# Nanobody design against an actinomycete response regulator

The target is a two-component system response regulator from Actinomycetes, possibly shown as a single domain of the full protein. The binder is a nanobody of 123 residues. Both chains are numbered sequentially as shown, so nanobody positions do not follow an antibody numbering scheme.

Target sequence: MIRVLLADDEAMIRAGVAAILSADDDIEVVSEAGDGREAVEQARRTRPDVALVDIRMPRLGGLAAVEEIRGLLPGTGVIMLTTLRRGRLHRARPRR

Starting nanobody sequence: QVQLVESGGGLVQAGGSLRLSCAASGSISRFFAAGWYRQAPGKERELVAAIVLNGKTIYADSVKGRFTISRDNAKNTVYLQMNSLKPEDTAVYYCNFLRLSGGENYFTVEAYWGKGTPVTVSS

Structure prediction before any mutation:
Amino acid sequence: MIRVLLADDEAMIRAGVAAILSADDDIEVVSEAGDGREAVEQARRTRPDVALVDIRMPRLGGLAAVEEIRGLLPGTGVIMLTTLRRGRLHRARPRR
Amino acid sequence: QVQLVESGGGLVQAGGSLRLSCAASGSISRFFAAGWYRQAPGKERELVAAIVLNGKTIYADSVKGRFTISRDNAKNTVYLQMNSLKPEDTAVYYCNFLRLSGGENYFTVEAYWGKGTPVTVSS
């Protein structure tokens, strides 16, 4: 049983990824987090085998959260999530 | 390349109903989640409803009990049934499909967006 912490601030992404992971009988999502500070707290509490962490989270960012988790739990594997937008760009212009 | 085509929006009186559809064109065998966001003028885009691979659904508190999301896997289409519509439901509604890709140490969530379909609920 691989115990996973899932951290992502987008509810749809978090729910969808949790559903993928839970479809594998060898994987259990033992905790979820919506920001980096919550991710560190949940990692300390549940001591997962793997932390799956979004790069772009509010408050304590994903990279900072990973650094803290690695310090607390050196045996925990870390996998990063990234998000790419596909489709037409209708609104944003690059800012300088 | 995957394109999303939304339909079913329009003008409706308060208390009425609309059914939005979002059909994906092209190959979408690996989409793990689909849903609807909305954006009213002057507001940020917000999640309205989502459905994931195992059939679990998520709803914004403001639409629970009034809106129902469903998916027809054979048609690669997601639906949003909107009942008991209120003026505050007025917004452009966007469908969104998520696909997962990646390698050993990372995963990428690819978000595909429709162009949006306007919904106006008049008093």

The structures here are computed, and so are the effects on binding: they are a prediction model's reasonable guesses, not measurements.

The modelled site on the target has two parts. One is a mostly nonpolar helix face with M12, I13, A15, G16, V17, A19 and I20. The other is a strand running from V78 to R85, followed by R86 at its end. In the starting design, the binder's F32, V52 and I58 sit on the helix, while A33, L47, A50, N96 and L98 gather around the target's M12. The binder's CDR3 lies along the target strand, where N105, F107, V109 and A111 pair with it backbone to backbone. Near the end of that strand, the binder's E110 and Y112 meet the target's R86.

Each variant below is made from the running best at that point and compared with it.

1. The first change is E110H, in CDR3 beside the target's R86. Predicted binding is improved, and H110 joins the running best. The glutamate packs against R86 and forms a salt bridge with it; the histidine keeps the packing and has a hydrogen bond instead. The neighbouring V109 also gains contact with the target's T83. A likely reason is that an aromatic, polar ring suits the arginine better here than a plain negative charge.

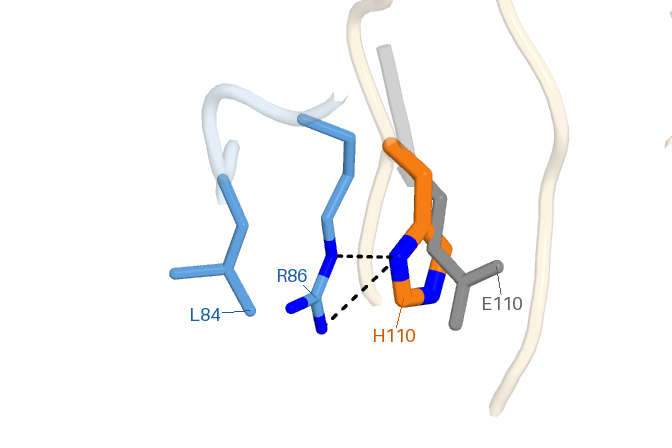
E110H beside the target's L84 and R86, with the old side chain in gray, the new one in orange and the target's residues in blue. Throughout, dashed lines are the polar contacts of just the one model drawn; the text follows the consensus of the predictions, so the two can differ.

2. L53I swaps one CDR2 aliphatic for another at the edge of the target helix. Predicted binding is unchanged, and L53 stays. The leucine only grazes the target's I20, and the isoleucine makes similarly light contact with A19 and I20. The two side chains are alike in size and polarity, which probably explains the small effect.

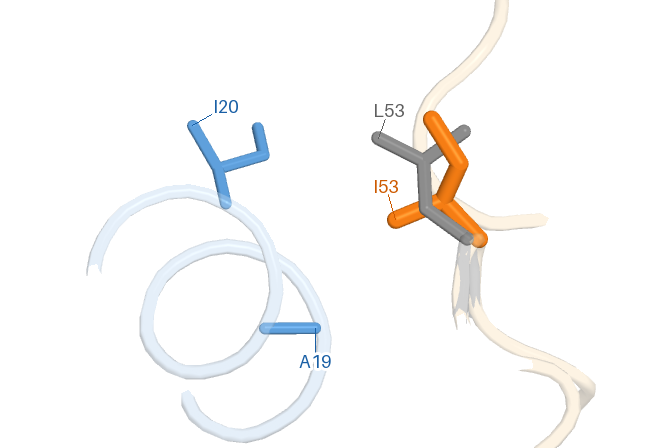
L53I near the target's A19 and I20.

3. A111Y puts a large aromatic side chain into the part of CDR3 that pairs with the end of the target strand. Predicted affinity decreases, so A111 is kept. The alanine's backbone pairs with the target's L84 and R86. The tyrosine packs on I13 and T83 but keeps only the pairing with L84, and the binder's H110 loses its hydrogen bond to R86. The bulk of the tyrosine probably disturbs this stretch, costing more than its new packing returns.

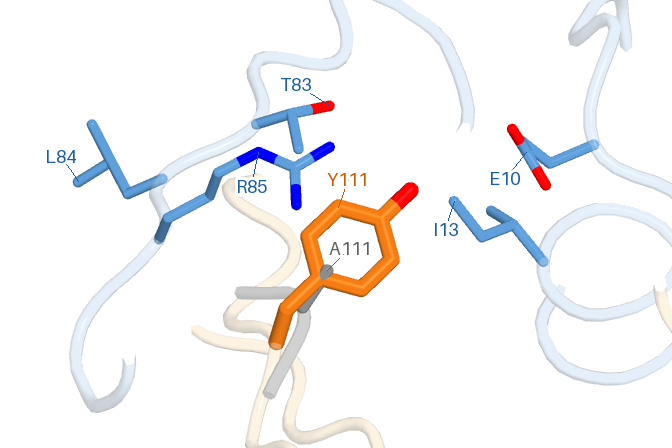
A111Y among the target's E10, I13, T83, L84 and R85.

4. V52H replaces a small nonpolar CDR2 side chain that lies on the target helix. The modelled interaction gets much weaker, and V52 remains. The valine rests on the target's A15 and G16, whereas the model gives no confident placement with histidine, so there are no new contacts to interpret. A larger, polar ring is presumably a poor match for this tight, nonpolar surface.

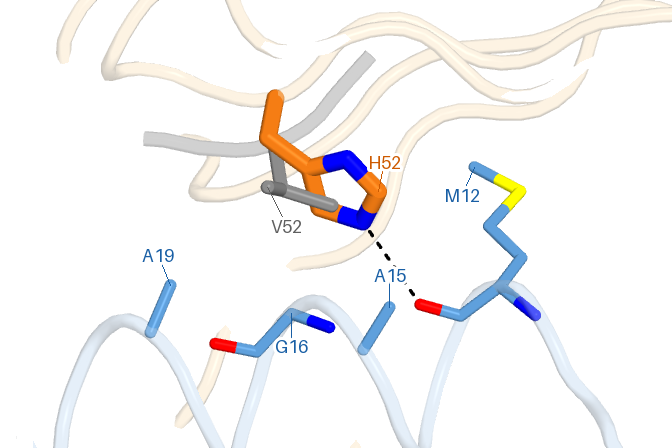
V52H over the target's M12, A15, G16 and A19.

5. N54F turns a polar CDR2 residue at the rim of the helix site into a large aromatic one. It comes out level with the running best in the prediction, so N54 stays. The asparagine touches the target's A19; the phenylalanine touches A19 and A23, and the binder's L53 now reaches I20. The added nonpolar contact brings no predicted gain, and the contacts do not show why.

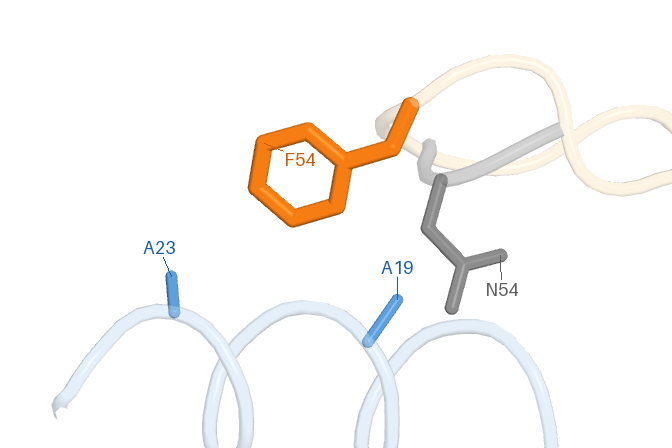
N54F near the target's A19 and A23.

6. F107W enlarges an aromatic side chain in the middle of CDR3, facing the target strand. The variant comes out ahead in the prediction, and W107 is carried forward. The phenylalanine packs on the target's I79, while its backbone pairs with M80 and T82. The tryptophan keeps all of that and also reaches L21 and L52. Its larger nonpolar surface probably fills this pocket more fully.

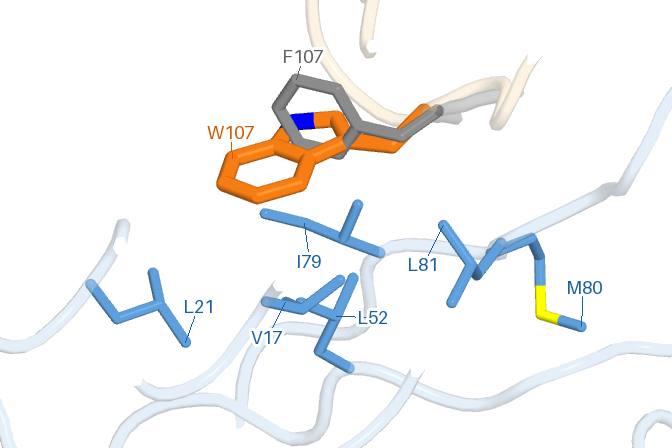
F107W among the target's V17, L21, L52, I79, M80 and L81.

7. Y106L, next door in CDR3, exchanges an aromatic side chain with a hydroxyl for a smaller aliphatic one. Predicted affinity increases, and L106 enters the running best. Both the tyrosine and the leucine pack on the target's M80 and T82, so the listed contacts do not explain the gain.

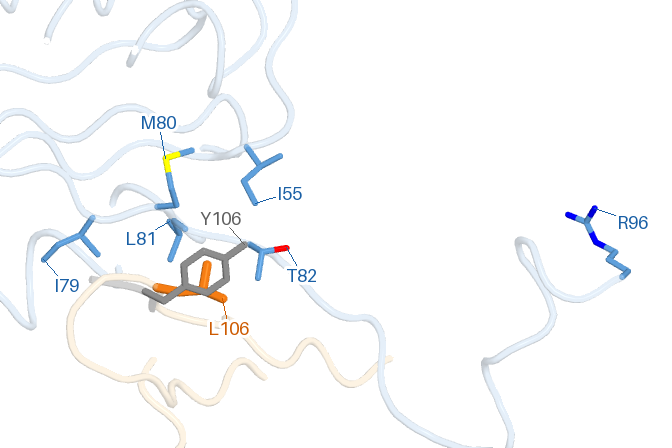
Y106L near the target's I55, I79, M80, L81, T82 and R96.

8. This variant combines two CDR3 changes, L106D and A111V. Predicted binding is greatly reduced, and neither is kept. The leucine's packing on the target's M80 and T82 shrinks to a light touch on I79 and M80 with aspartate. V111 retains the backbone pairing of A111 with L84 and R86. Elsewhere, the binder's V52, T108 and V109 each lose a contact, and K115 comes near the target's R88, a like charge. Placing a charged side chain against a nonpolar patch is a plausible cause, but the pair was not separated, so A111V may share the blame.

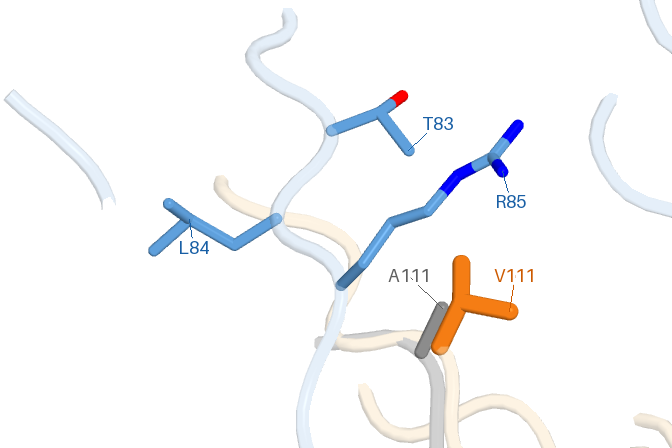
A111V, one of the two changes, near the target's T83, L84 and R85.

9. F32Y adds a single hydroxyl to a CDR1 aromatic lying on the target helix. The variant falls behind in the prediction, so F32 stays. Both side chains pack on the target's G16, V17 and I20, so the contact list shows no difference. One possible reason is that the extra polar group is poorly placed on a nonpolar surface.

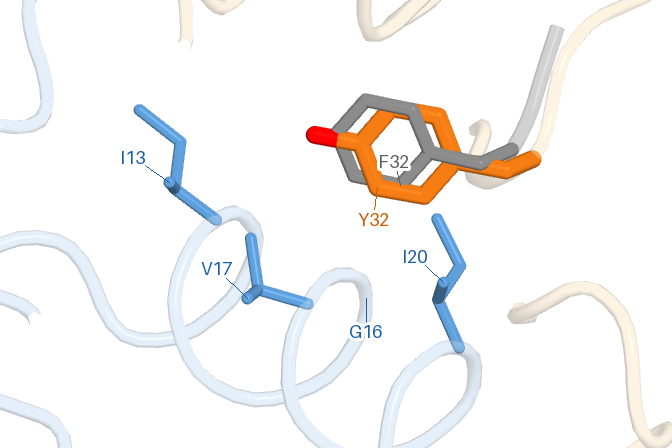
F32Y over the target's I13, G16, V17 and I20.

10. L100Y and T108R are made together, both in CDR3. The modelled interaction gets weaker, and both original residues are retained. Y100 packs on the target's I20, where L100 had only light contact with I20 and L81. R108 adds L84 to the T82 contact that T108 already has. The binder's W107 also picks up V17 and I20, while V52 loses A19. Most of these shifts add contact, so they do not explain the drop, nor can it be assigned to either change.

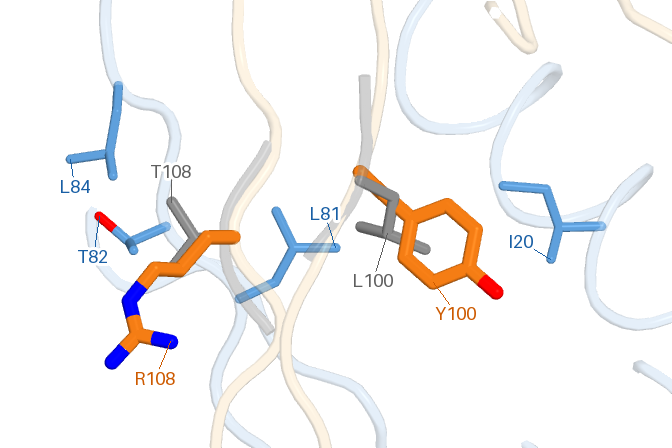
L100Y and T108R near the target's I20, L81, T82 and L84.

11. W107K returns to the central CDR3 position, trading the large aromatic for a long, charged chain. Predicted affinity decreases sharply, and W107 stays. The tryptophan's packing on the target's L21, L52 and I79 disappears, and of its backbone pairings with M80 and T82 only the one with T82 remains. A positive charge is a poor substitute for nonpolar surface in this pocket, which likely accounts for much of the loss.

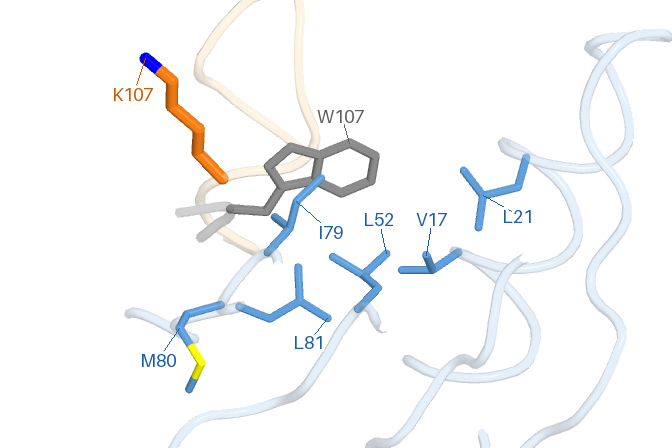
W107K among the target's V17, L21, L52, I79, M80 and L81.

12. H110D puts an acid back opposite the target's R86, this time a shorter one than the original glutamate. Predicted binding is reduced, so H110 is kept. The histidine's hydrogen bond to R86 gives way to a salt bridge, with packing retained, and the binder's V52 loses its contact with A19. Together with the first variant, this suggests that opposite charge alone does not make the best partner for R86 in the model.

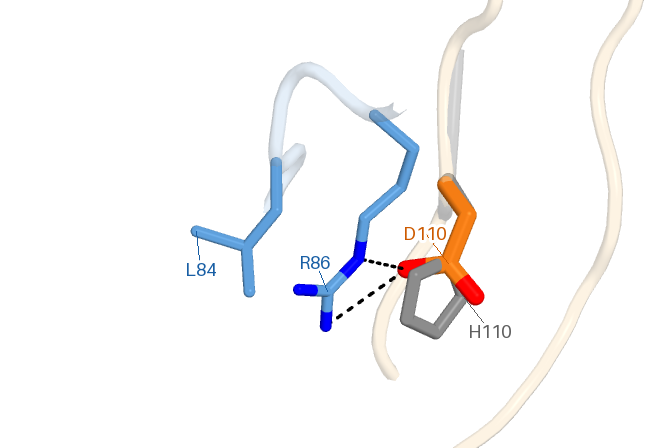
H110D beside the target's L84 and R86.

13. W107F restores the starting residue at position 107, now alongside H110 and L106. It ranks behind the running best in the prediction, and W107 remains. Phenylalanine still packs on the target's I79 and keeps the backbone pairing with M80 and T82, but contact with L21 and L52 is gone. The smaller ring probably leaves part of the pocket unfilled, in line with the earlier swap in the other direction.

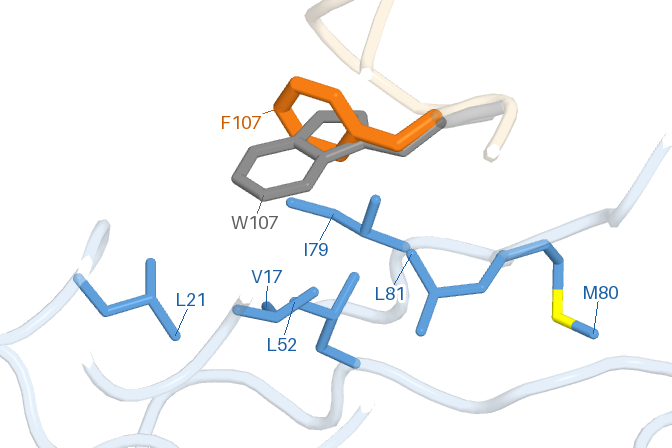
W107F among the target's V17, L21, L52, I79, M80 and L81.

14. N96E introduces a negative charge at the start of CDR3, near the target's M12. The prediction puts it on a par with the running best, so N96 stays. Asparagine and glutamate both pack on M12, and the binder's W113 gains contact with L89. The preserved M12 contact is consistent with the small effect.

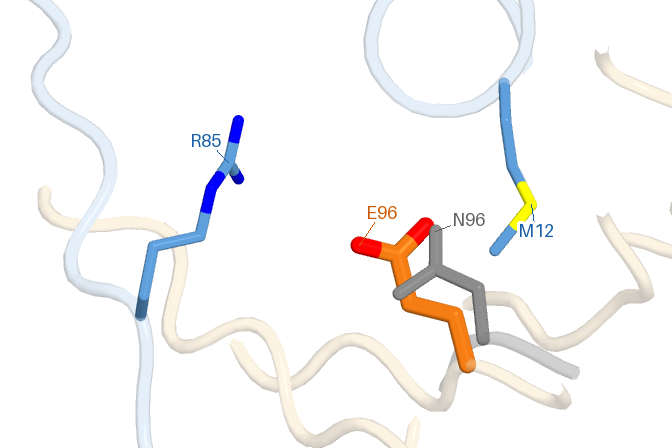
N96E near the target's M12 and R85.

15. A34L in CDR1 and L98N in CDR3 are made together, both near the target's M12. Predicted binding is improved, and L34 and N98 are both carried forward. L34 touches M12 as lightly as A34 did. L98 packs on M12 and I13, while N98 keeps only I13. Around them, the binder's F32 gains I13, Y37 packs on M12 and R45 forms a salt bridge with the target's E10, though V52 loses A19 and N96 its packing on M12. The new salt bridge may help, but the credit cannot be divided between the two changes.

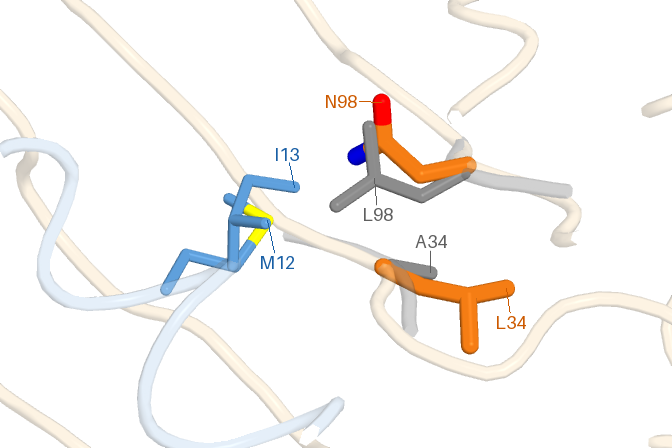
A34L and L98N near the target's M12 and I13.

16. G35R and N96V are paired, the first in CDR1 and the second at the start of CDR3. The variant comes out far behind in the prediction, and neither change is kept. G35 and N96 each have only light contact with the target's M12. In the new model the nanobody sits differently: R35 packs on I2 and forms a salt bridge with D24, while V96 has no steady contact with the target. A large, charged side chain in place of glycine may not fit the original arrangement, but the pair does not show which change matters more.

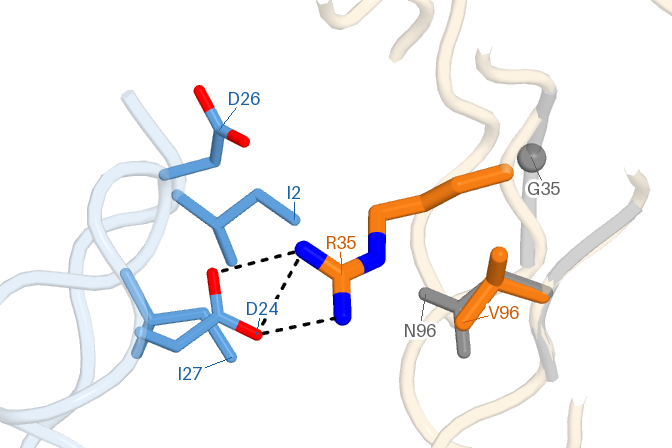
G35R and N96V, with the old binder laid onto the new pose, near the target's I2, D24, D26 and I27.

The overall best is therefore the running best after variant 15, which carries A34L, L98N, Y106L, F107W and E110H. Its predicted binding is far better than that of the starting design, and its modelled interface is confident.

Final nanobody sequence: QVQLVESGGGLVQAGGSLRLSCAASGSISRFFALGWYRQAPGKERELVAAIVLNGKTIYADSVKGRFTISRDNAKNTVYLQMNSLKPEDTAVYYCNFNRLSGGENLWTVHAYWGKGTPVTVSS

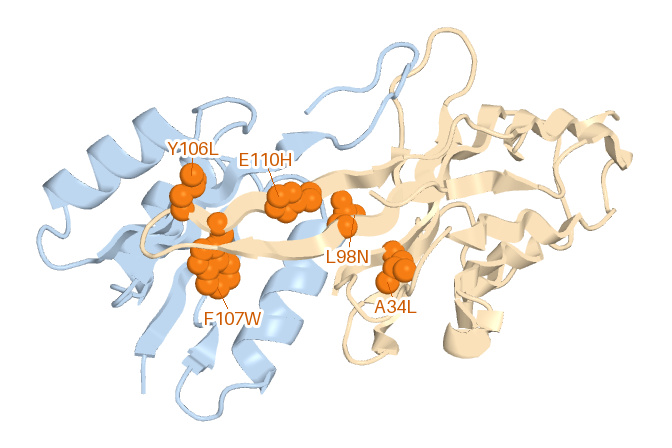
The whole final complex, with the target in pale blue, the binder in pale orange and the side chains that differ from the start as orange spheres.

## What this target wants from a binder

The predictions favor a nonpolar binder surface over the target helix, joined to a CDR3 strand that pairs with the target's M80 to R86. On the helix, position 52 favors a small nonpolar side chain such as valine over histidine, and position 32 favors phenylalanine over tyrosine. The rim is more tolerant, since L53I and N54F change little.

In CDR3, position 107 carries much of the interface. It favors a large aromatic, with tryptophan ahead of phenylalanine and lysine far behind. Position 106 favors leucine over tyrosine; aspartate there looks unwise, though it was tried only alongside A111V. Position 110, facing the target's R86, favors histidine over either acid. Position 111 favors alanine over tyrosine, while valine remains unresolved.

Around the target's M12, the combination of L34 and N98 is favored, without showing which matters more. N96 tolerates glutamate in the background where it was tested. The cautions are to keep charge out of the nonpolar pocket at 107, to avoid bulk at 111, and not to assume that more contacts, or a salt bridge, will mean stronger predicted binding.